User: The target is the mercuric resistance operon regulatory protein from Alphaproteobacteria.

Target sequence: MIAIGEASRRSGVGIETIRYYEREGVVPRPVRAANNRRLYSEDDVGRLRFLKRCRDLGFPLADAKALLELSHRDDDECQSVKTIAERHTAKVREKIEELQRLEAALAELTRNCSDGNVSCPMLNRLSR

Starting nanobody, numbered sequentially along the chain: EVQLVESGGGLVQAGGSLRLSCVASGIRRKSRQMAWYRQPPGNERDWVATIYDDETYYADSVKGRFTVSRDNAKNTLYLQMNSLEPEDTATYYCWDHLRMIWGQGTLVTVSS

Backbone model:
Amino acid sequence: MIAIGEASRRSGVGIETIRYYEREGVVPRPVRAANNRRLYSEDDVGRLRFLKRCRDLGFPLADAKALLELSHRDDDECQSVKTIAERHTAKVREKIEELQRLEAALAELTRNCSDGNVSCPMLNRLSR
Amino acid sequence: EVQLVESGGGLVQAGGSLRLSCVASGIRRKSRQMAWYRQPPGNERDWVATIYDDETYYADSVKGRFTVSRDNAKNTLYLQMNSLEPEDTATYYCWDHLRMIWGQGTLVTVSS
Repeated sequence: MIAIGEASRRSGVGIETIRYYEREGVVPRPVRAANNRRLYSEDDVGRLRFLKRCRDLGFPLADAKALLELSHRDDDECQSVKTIAERHTAKVREKIEELQRLEAALAELTRNCSDGNVSCPMLNRLSR
Repeated sequence: EVQLVESGGGLVQAGGSLRLSCVASGIRRKSRQMAWYRQPPGNERDWVATIYDDETYYADSVKGRFTVSRDNAKNTLYLQMNSLEPEDTATYYCWDHLRMIWGQGTLVTVSS
């Protein structure tokens, strides 16, 4: 088993985020060594890395936790896993559409605000 | 479906011993890490002991008195509890770390 600093480095999850996940029950509480140090297994690191990847994809923490729990099931129901993953993919697609609207508004602002332009429609588009 | 079932709890006098068992059923993959937790009456669930492969770890309050072990052929986790004290009174839970599941618990009562 390894200490929290090494678990953070291997997973890409910051130390304070690891502690937060433990407090919120997203991940199990770690084993405690002498001097109350946290110890992490390879499975703990893999769990943290999986959560990091889900969060980088924009999943809310609750959805990342749900996906993690599904990844460790012993059942053979690939269709159940696919159905749950497709629901989360739909949420990701909605975020993509929102970001594309923002990108278009920023491009318009850049075009319209060069060389002393006095009109700024960006705020109107974002409010729509 | 994987299930964890604890047994071996009961009433014992201070200084006595008990051996708890946790049988896992429905397993396809063995968990490398299993643990015992306990919940004293009116309190939160506390960590007791962990086995990770052949390594064992203990809470300070039970070190030297409790021994965690397992029999992989029987899919069974054990907790040998010696020199029991009234403060050891709790519901004891088995934890599968891979699957993040709990057993139903077994009550241990240590009388003075």

Every structure and outcome discussed here is a computed prediction, not a measurement.

The binder's M100, in CDR3, rests against target P28 and R47. Is M100Y predicted to strengthen or weaken binding?

Advisor: It is predicted to weaken it, so the starting design remains the current lead. Tyrosine meets the same target residues, and the contacts do not explain the loss.

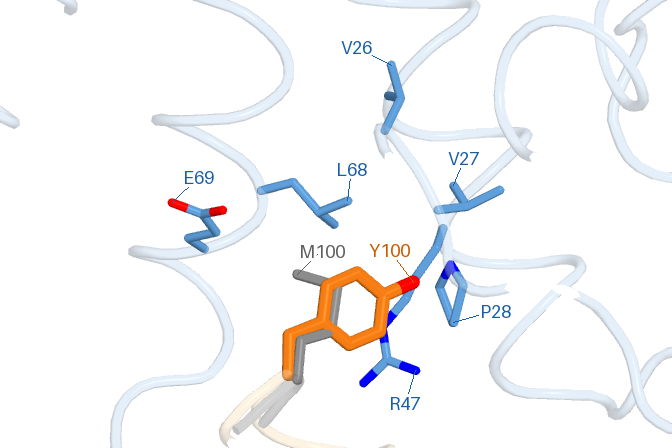
M100Y, with the old side chain in gray, the new one in orange and target residues, including P28 and R47, in blue. The close-ups each come from a single predicted structure, whose polar contacts are dashed; the text goes by what most predictions agree on, which may be fewer bonds.

User: Binder H97 touches target P28 and hydrogen-bonds to D44, with a backbone hydrogen bond to R47. Is H97D a gain or a loss?

Advisor: Seemingly a large loss, with no reliable binding pose predicted. A negative charge beside the target's acidic D43 and D44 is probably repelled.

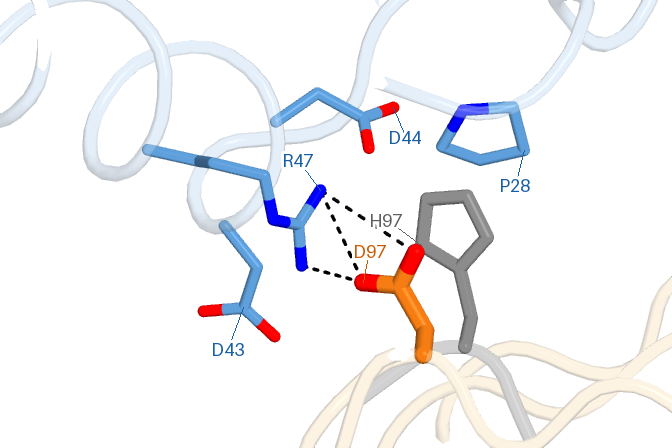
H97D beside target P28, D43, D44 and R47.

User: Binder R29 grazes target S71 to D74, binder R32 forms a salt bridge with target E42, and binder Y57 covers target M1, V31 and L39. How does R29G/R32S/Y57Q alter recognition?

Advisor: Predicted recognition worsens sharply, and no clear pose emerges. Losing the salt bridge or the aromatic cover could be responsible, but the effects cannot be separated.

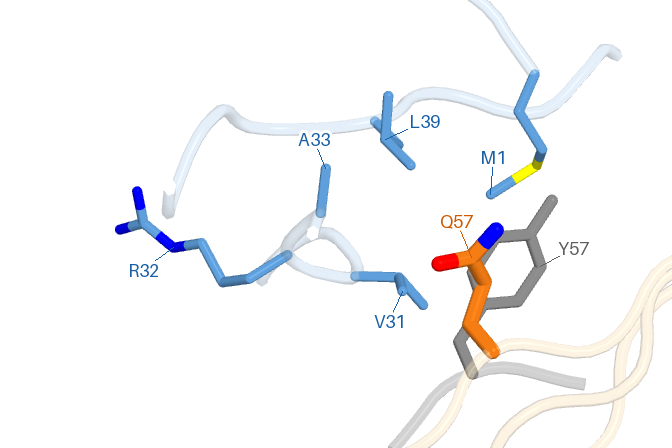
Y57Q near target M1, V31 and L39.

User: Binder W95 lies against target P28, binder H97 bonds to target D44 and R47, and binder R99 pairs with target D74. Does W95Y/H97N/R99Q compromise binding relative to the current lead?

Advisor: No, it is a predicted improvement and becomes the current lead. Y95 stays on target P28, while N97 keeps the earlier hydrogen bonds and adds a side-chain bond to target R47. Q99 gives up the salt bridge, and binder M100 leaves target P28. The binder's framework Y37 now meets target P28 and R29, bonding to the latter's backbone. An amide both donates and accepts hydrogen bonds, which may suit target D44 and R47, though no single mutation can take the credit.

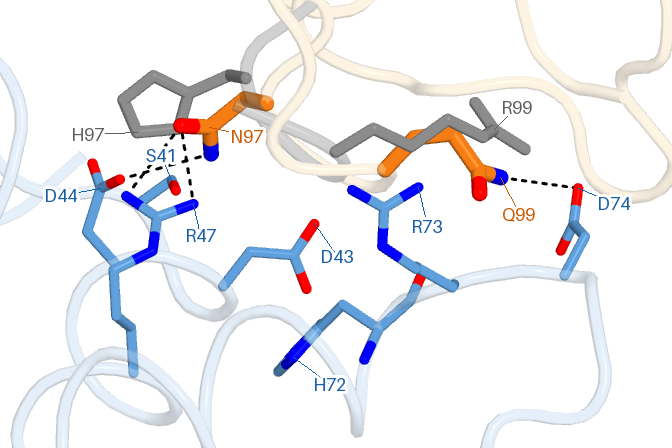
H97N and R99Q with target D44, R47, H72 and D74.

User: Binder T50 sits against target V31, and binder L98 only brushes target D43 and H72. Does T50F/L98S hurt binding?

Advisor: Yes, predicted binding suffers badly, leaving no trustworthy pose. Phenylalanine may crowd target V31, or serine may unsettle CDR3.

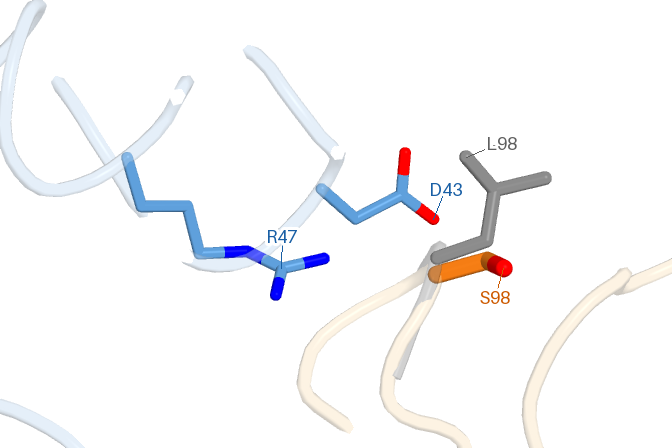
L98S near target D43 and R47.

User: Binder Q33 hydrogen-bonds to target S41, binder Y95 meets target P28, and binder M100 now lies along target R47, L68 and H72. Is Q33L/Y95T/M100T predicted to strengthen or weaken binding?

Advisor: It is predicted to weaken it greatly, and the binder's placement becomes uncertain. Leucine's side chain cannot hydrogen-bond and the threonines have less reach, so several losses may add up.

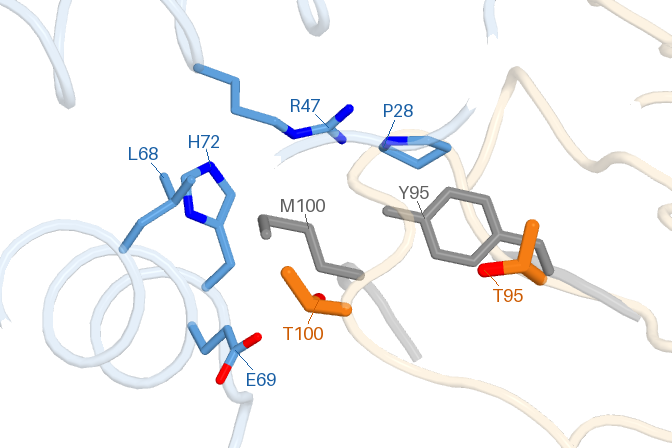
M100T and Y95T laid onto the current lead's pose, near target P28, R47, L68 and H72.

User: Binder Y58 makes only glancing contact with target R32. Is Y58E a gain or a loss?

Advisor: Seemingly neither; the prediction is a wash, and Y58 stays. Glutamate also just skims target R32 without forming a salt bridge, suggesting a peripheral position.

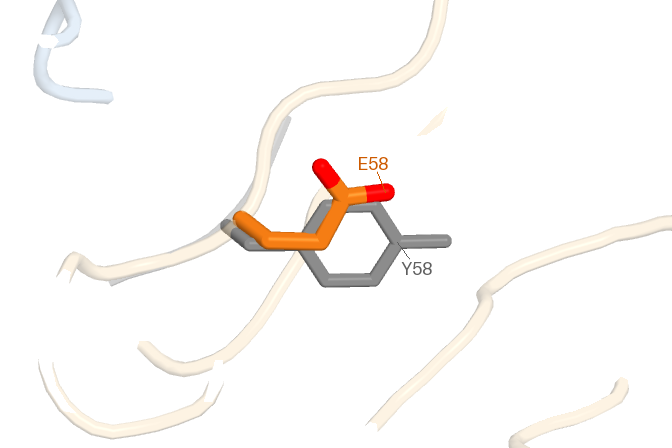
Y58E, with no target residue close enough to draw.

User: Binder Y95 rests on target P28. How does Y95V alter recognition?

Advisor: Modelled recognition becomes far worse, with no dependable pose. Aromatic rings stack well against proline, and valine is probably too short to replace that surface.

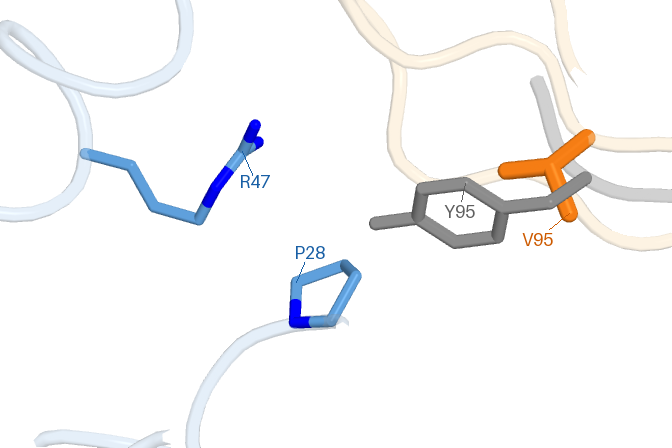
Y95V beside target P28 and R47.

User: In the binder's CDR2, Y52 contacts target M1 and S41, Y57 covers target M1, V31 and L39, and Y58 skims target R32. Does Y52H/Y57S/Y58L compromise binding?

Advisor: Yes, severely in the prediction, which finds no convincing complex. Serine at 57 would plausibly leave the hydrophobic patch uncovered, although the other mutations may contribute.

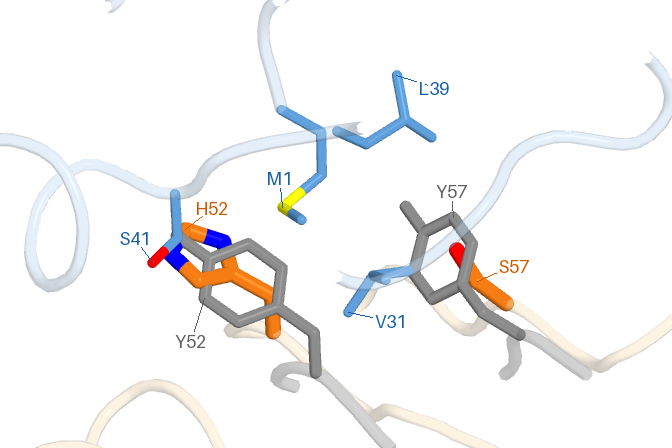
Y57S and Y52H with target M1, V31, L39 and S41.

User: Binder L98 lies just within reach of target D43 and H72. Does L98V hurt binding?

Advisor: No, it is predicted to help, and V98 joins the current lead. Valine brushes the same residues, and binder R28 loses its packing against target D74, so the contacts do not explain the gain. A beta-branched side chain might steady the loop.

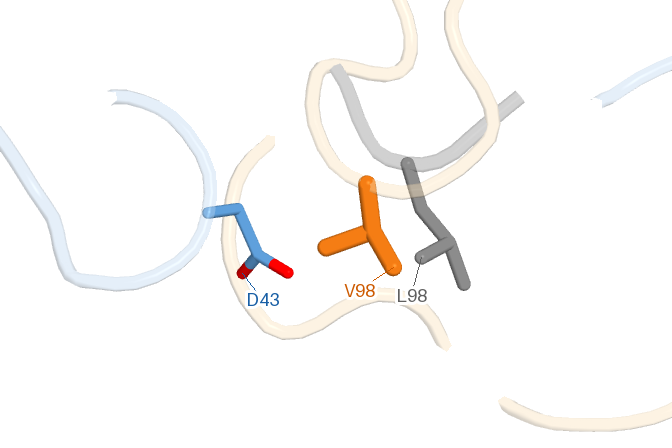
L98V near target D43.

User: Binder Y57 covers target M1, V31 and L39, and binder N97 bonds to target D44 and R47. Is Y57L/N97D predicted to strengthen or weaken binding?

Advisor: It is predicted to weaken it greatly, with no settled pose. As with H97D, repulsion from target D44 is a likely cause, though losing the ring at 57 may also matter.

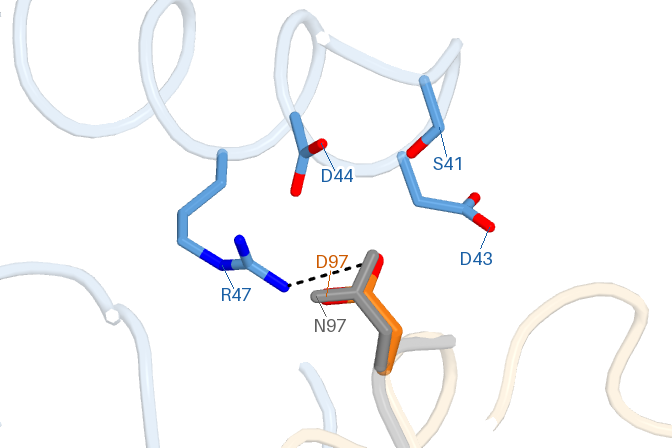
N97D among target S41, D43, D44 and R47.

User: Binder Y95 contacts target P28, and binder M100 contacts target R47, L68 and H72. Is Y95W/M100Y a gain or a loss?

Advisor: It is a predicted gain, and this mutant becomes the current lead. W95 holds target P28, while Y100 spans target P28, R47, L68, E69 and H72. The same W95 and Y100 pairing fares worse in the first mutant, so the intervening mutations at 97 to 99 probably let the tyrosine reach farther across the target.

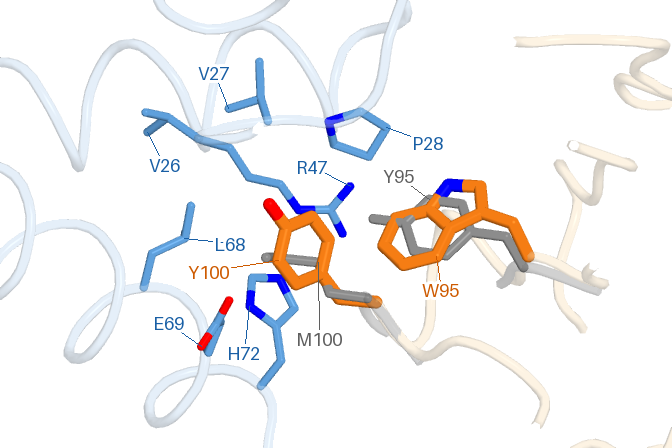
M100Y and Y95W with target P28, R47, L68, E69 and H72.

User: Binder T50, in CDR2, touches target V31. How does T50W alter recognition?

Advisor: Predicted recognition worsens greatly. W50 reaches target M1 as well as V31, but binder Y37, Y57 and Y100 lose their packing against target R29, V31 and E69, respectively. The bulky ring appears to displace existing contacts.

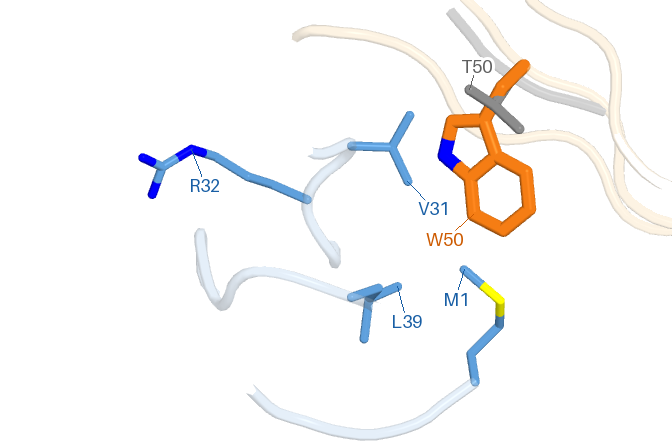
T50W with target M1, V31, R32 and L39.

User: Binder T50 and Y52 touch target V31 and M1, respectively, while binder I101 has no consistent partner. Does T50G/Y52E/I101Y compromise binding?

Advisor: Yes, predicted binding falls steeply, and no pose is credible. Glycine removes the side chain facing target V31 and may loosen the strand, but any of these mutations could contribute.

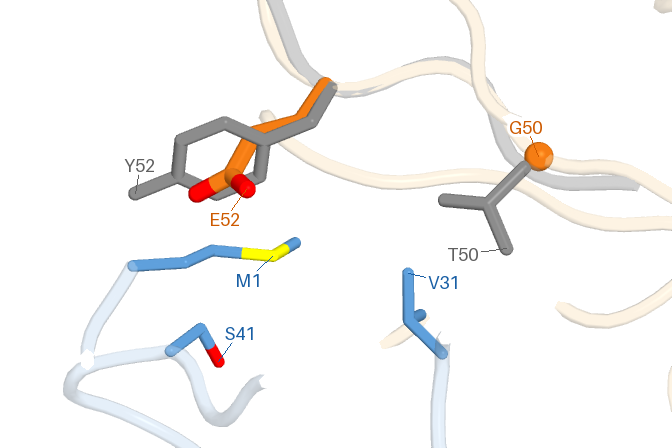
Y52E and T50G laid onto the current lead's pose, near target M1, V31 and S41.

User: Binder Q33 bonds to target S41, and binder Y100 spans target P28, R47, L68, E69 and H72. Does Q33R/Y100N hurt binding?

Advisor: Yes, it is expected to hurt a great deal, and the binder cannot be placed reliably. Asparagine probably covers too little of tyrosine's surface, and arginine may fit poorly beside target S41.

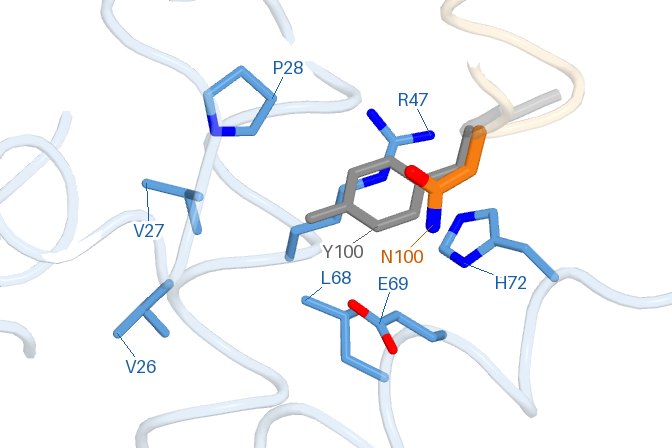
Y100N laid onto the current lead's pose, near target P28, R47, L68, E69 and H72.

User: Binder Y57 covers the patch around target V31, and binder Y100 reaches from target P28 to H72. Is Y57H/Y100T predicted to strengthen or weaken binding?

Advisor: It is predicted to weaken it greatly, with no well-defined complex. Shrinking both side chains probably thins the packing in separate parts of the interface at once.

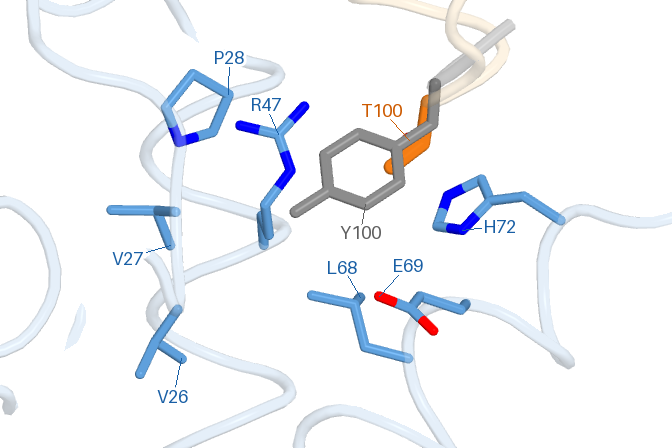
Y100T with target P28, R47, L68, E69 and H72.

User: Binder T50 sits against target V31. Is T50L a gain or a loss?

Advisor: It is a large predicted loss. L50 still meets target V31, but binder Y57 no longer does, and target R29 packs against binder E44 and D46 instead of Y37. As with tryptophan, extra bulk seems to disturb nearby contacts.

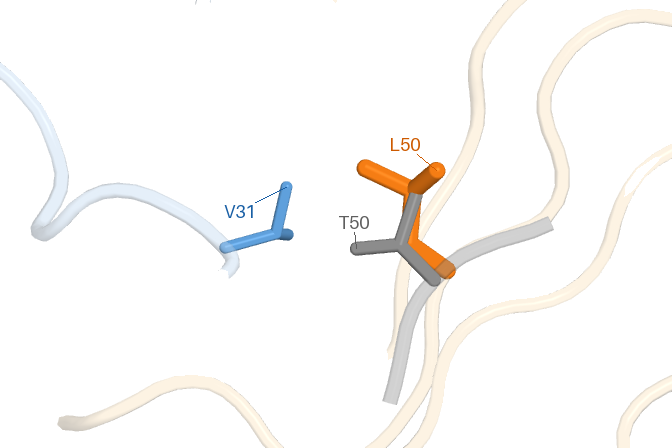
T50L beside target V31.

User: Binder N97 bonds to target D44 and R47, and binder Y100 contacts target P28, R47, L68, E69 and H72. How does N97H/Y100L alter recognition?

Advisor: Computed recognition is far worse. H97 keeps the hydrogen bonds and touches target P28, but L100 misses target L68 and E69. Binder R32 regains its salt bridge to target E42, while binder Y37 loses its hold on target P28 and R29. The starting design, also carrying H97, lacks those Y37 contacts too, hinting that histidine shifts the pose, though leucine may share the blame.

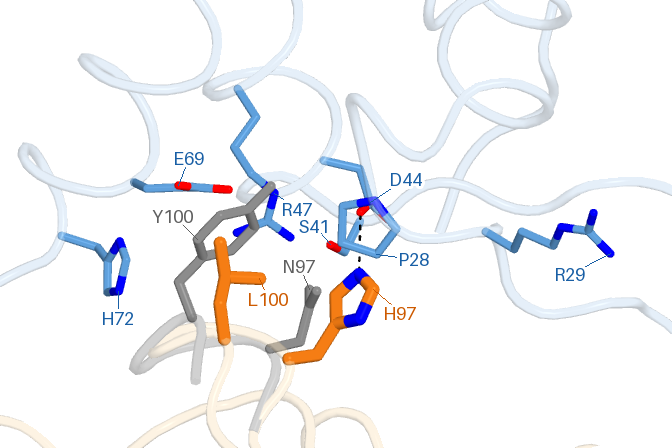
Y100L and N97H with target P28, D44, R47, E69 and H72.

User: Binder Y52 rests against target M1. Does Y52V compromise binding relative to the current lead?

Advisor: No, predicted binding roughly matches it, and Y52 is retained. Valine makes no lasting target contact, suggesting that this ring contributes little.

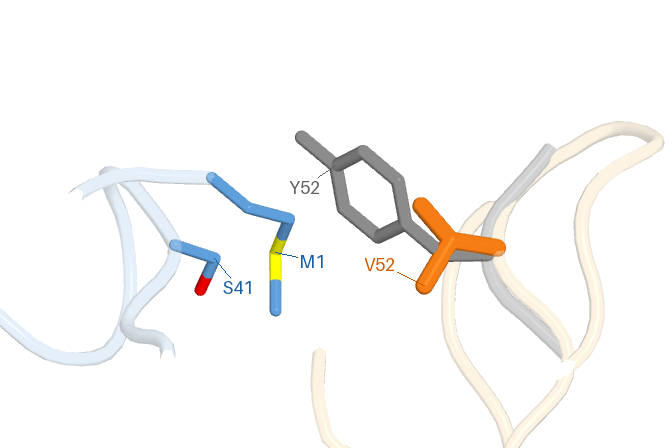
Y52V near target M1 and S41.

User: Which design is best overall, and what does this target want from a binder?

Advisor: The best carries H97N/L98V/R99Q/M100Y, with position 95 back to tryptophan. It is predicted to bind far better than the starting design, and its interface is modelled with confidence.

Final sequence: EVQLVESGGGLVQAGGSLRLSCVASGIRRKSRQMAWYRQPPGNERDWVATIYDDETYYADSVKGRFTVSRDNAKNTLYLQMNSLEPEDTATYYCWDNVQYIWGQGTLVTVSS

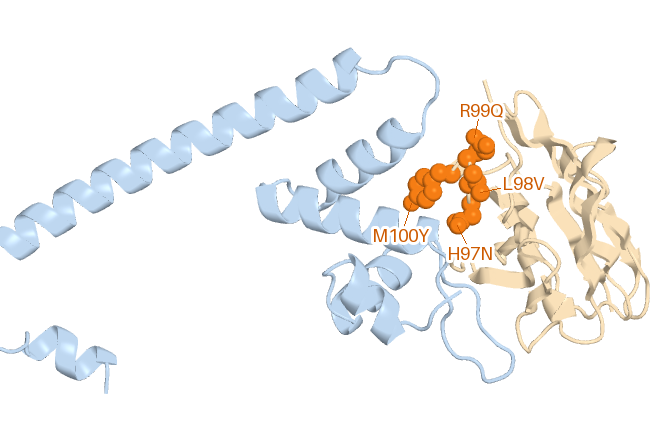
The final complex, with the target pale blue, the binder pale orange and side chains that differ from the start as orange spheres.

The predictions favor aromatic side chains around target P28, supplied by binder W95 and Y100 and framework Y37 and W102. Position 95 accepts tryptophan or tyrosine, while tyrosine at 100 appears in an improved mutant only after its neighbors change. At binder 97, the favored designs have a neutral asparagine bonding to target D44 and R47. Valine is preferred to leucine at 98, and a salt bridge from 99 appears dispensable.

On the target's hydrophobic M1, V31 and L39 patch, the predictions favor a compact binder T50 alongside Y57. Keeping Y57, and binder Q33 for its bond to target S41, looks prudent, although neither is mutated alone. Binder 52 and 58 seem more forgiving. The changes to avoid are a negative charge at 97, extra bulk at 50, and small side chains at 95 and probably at 100.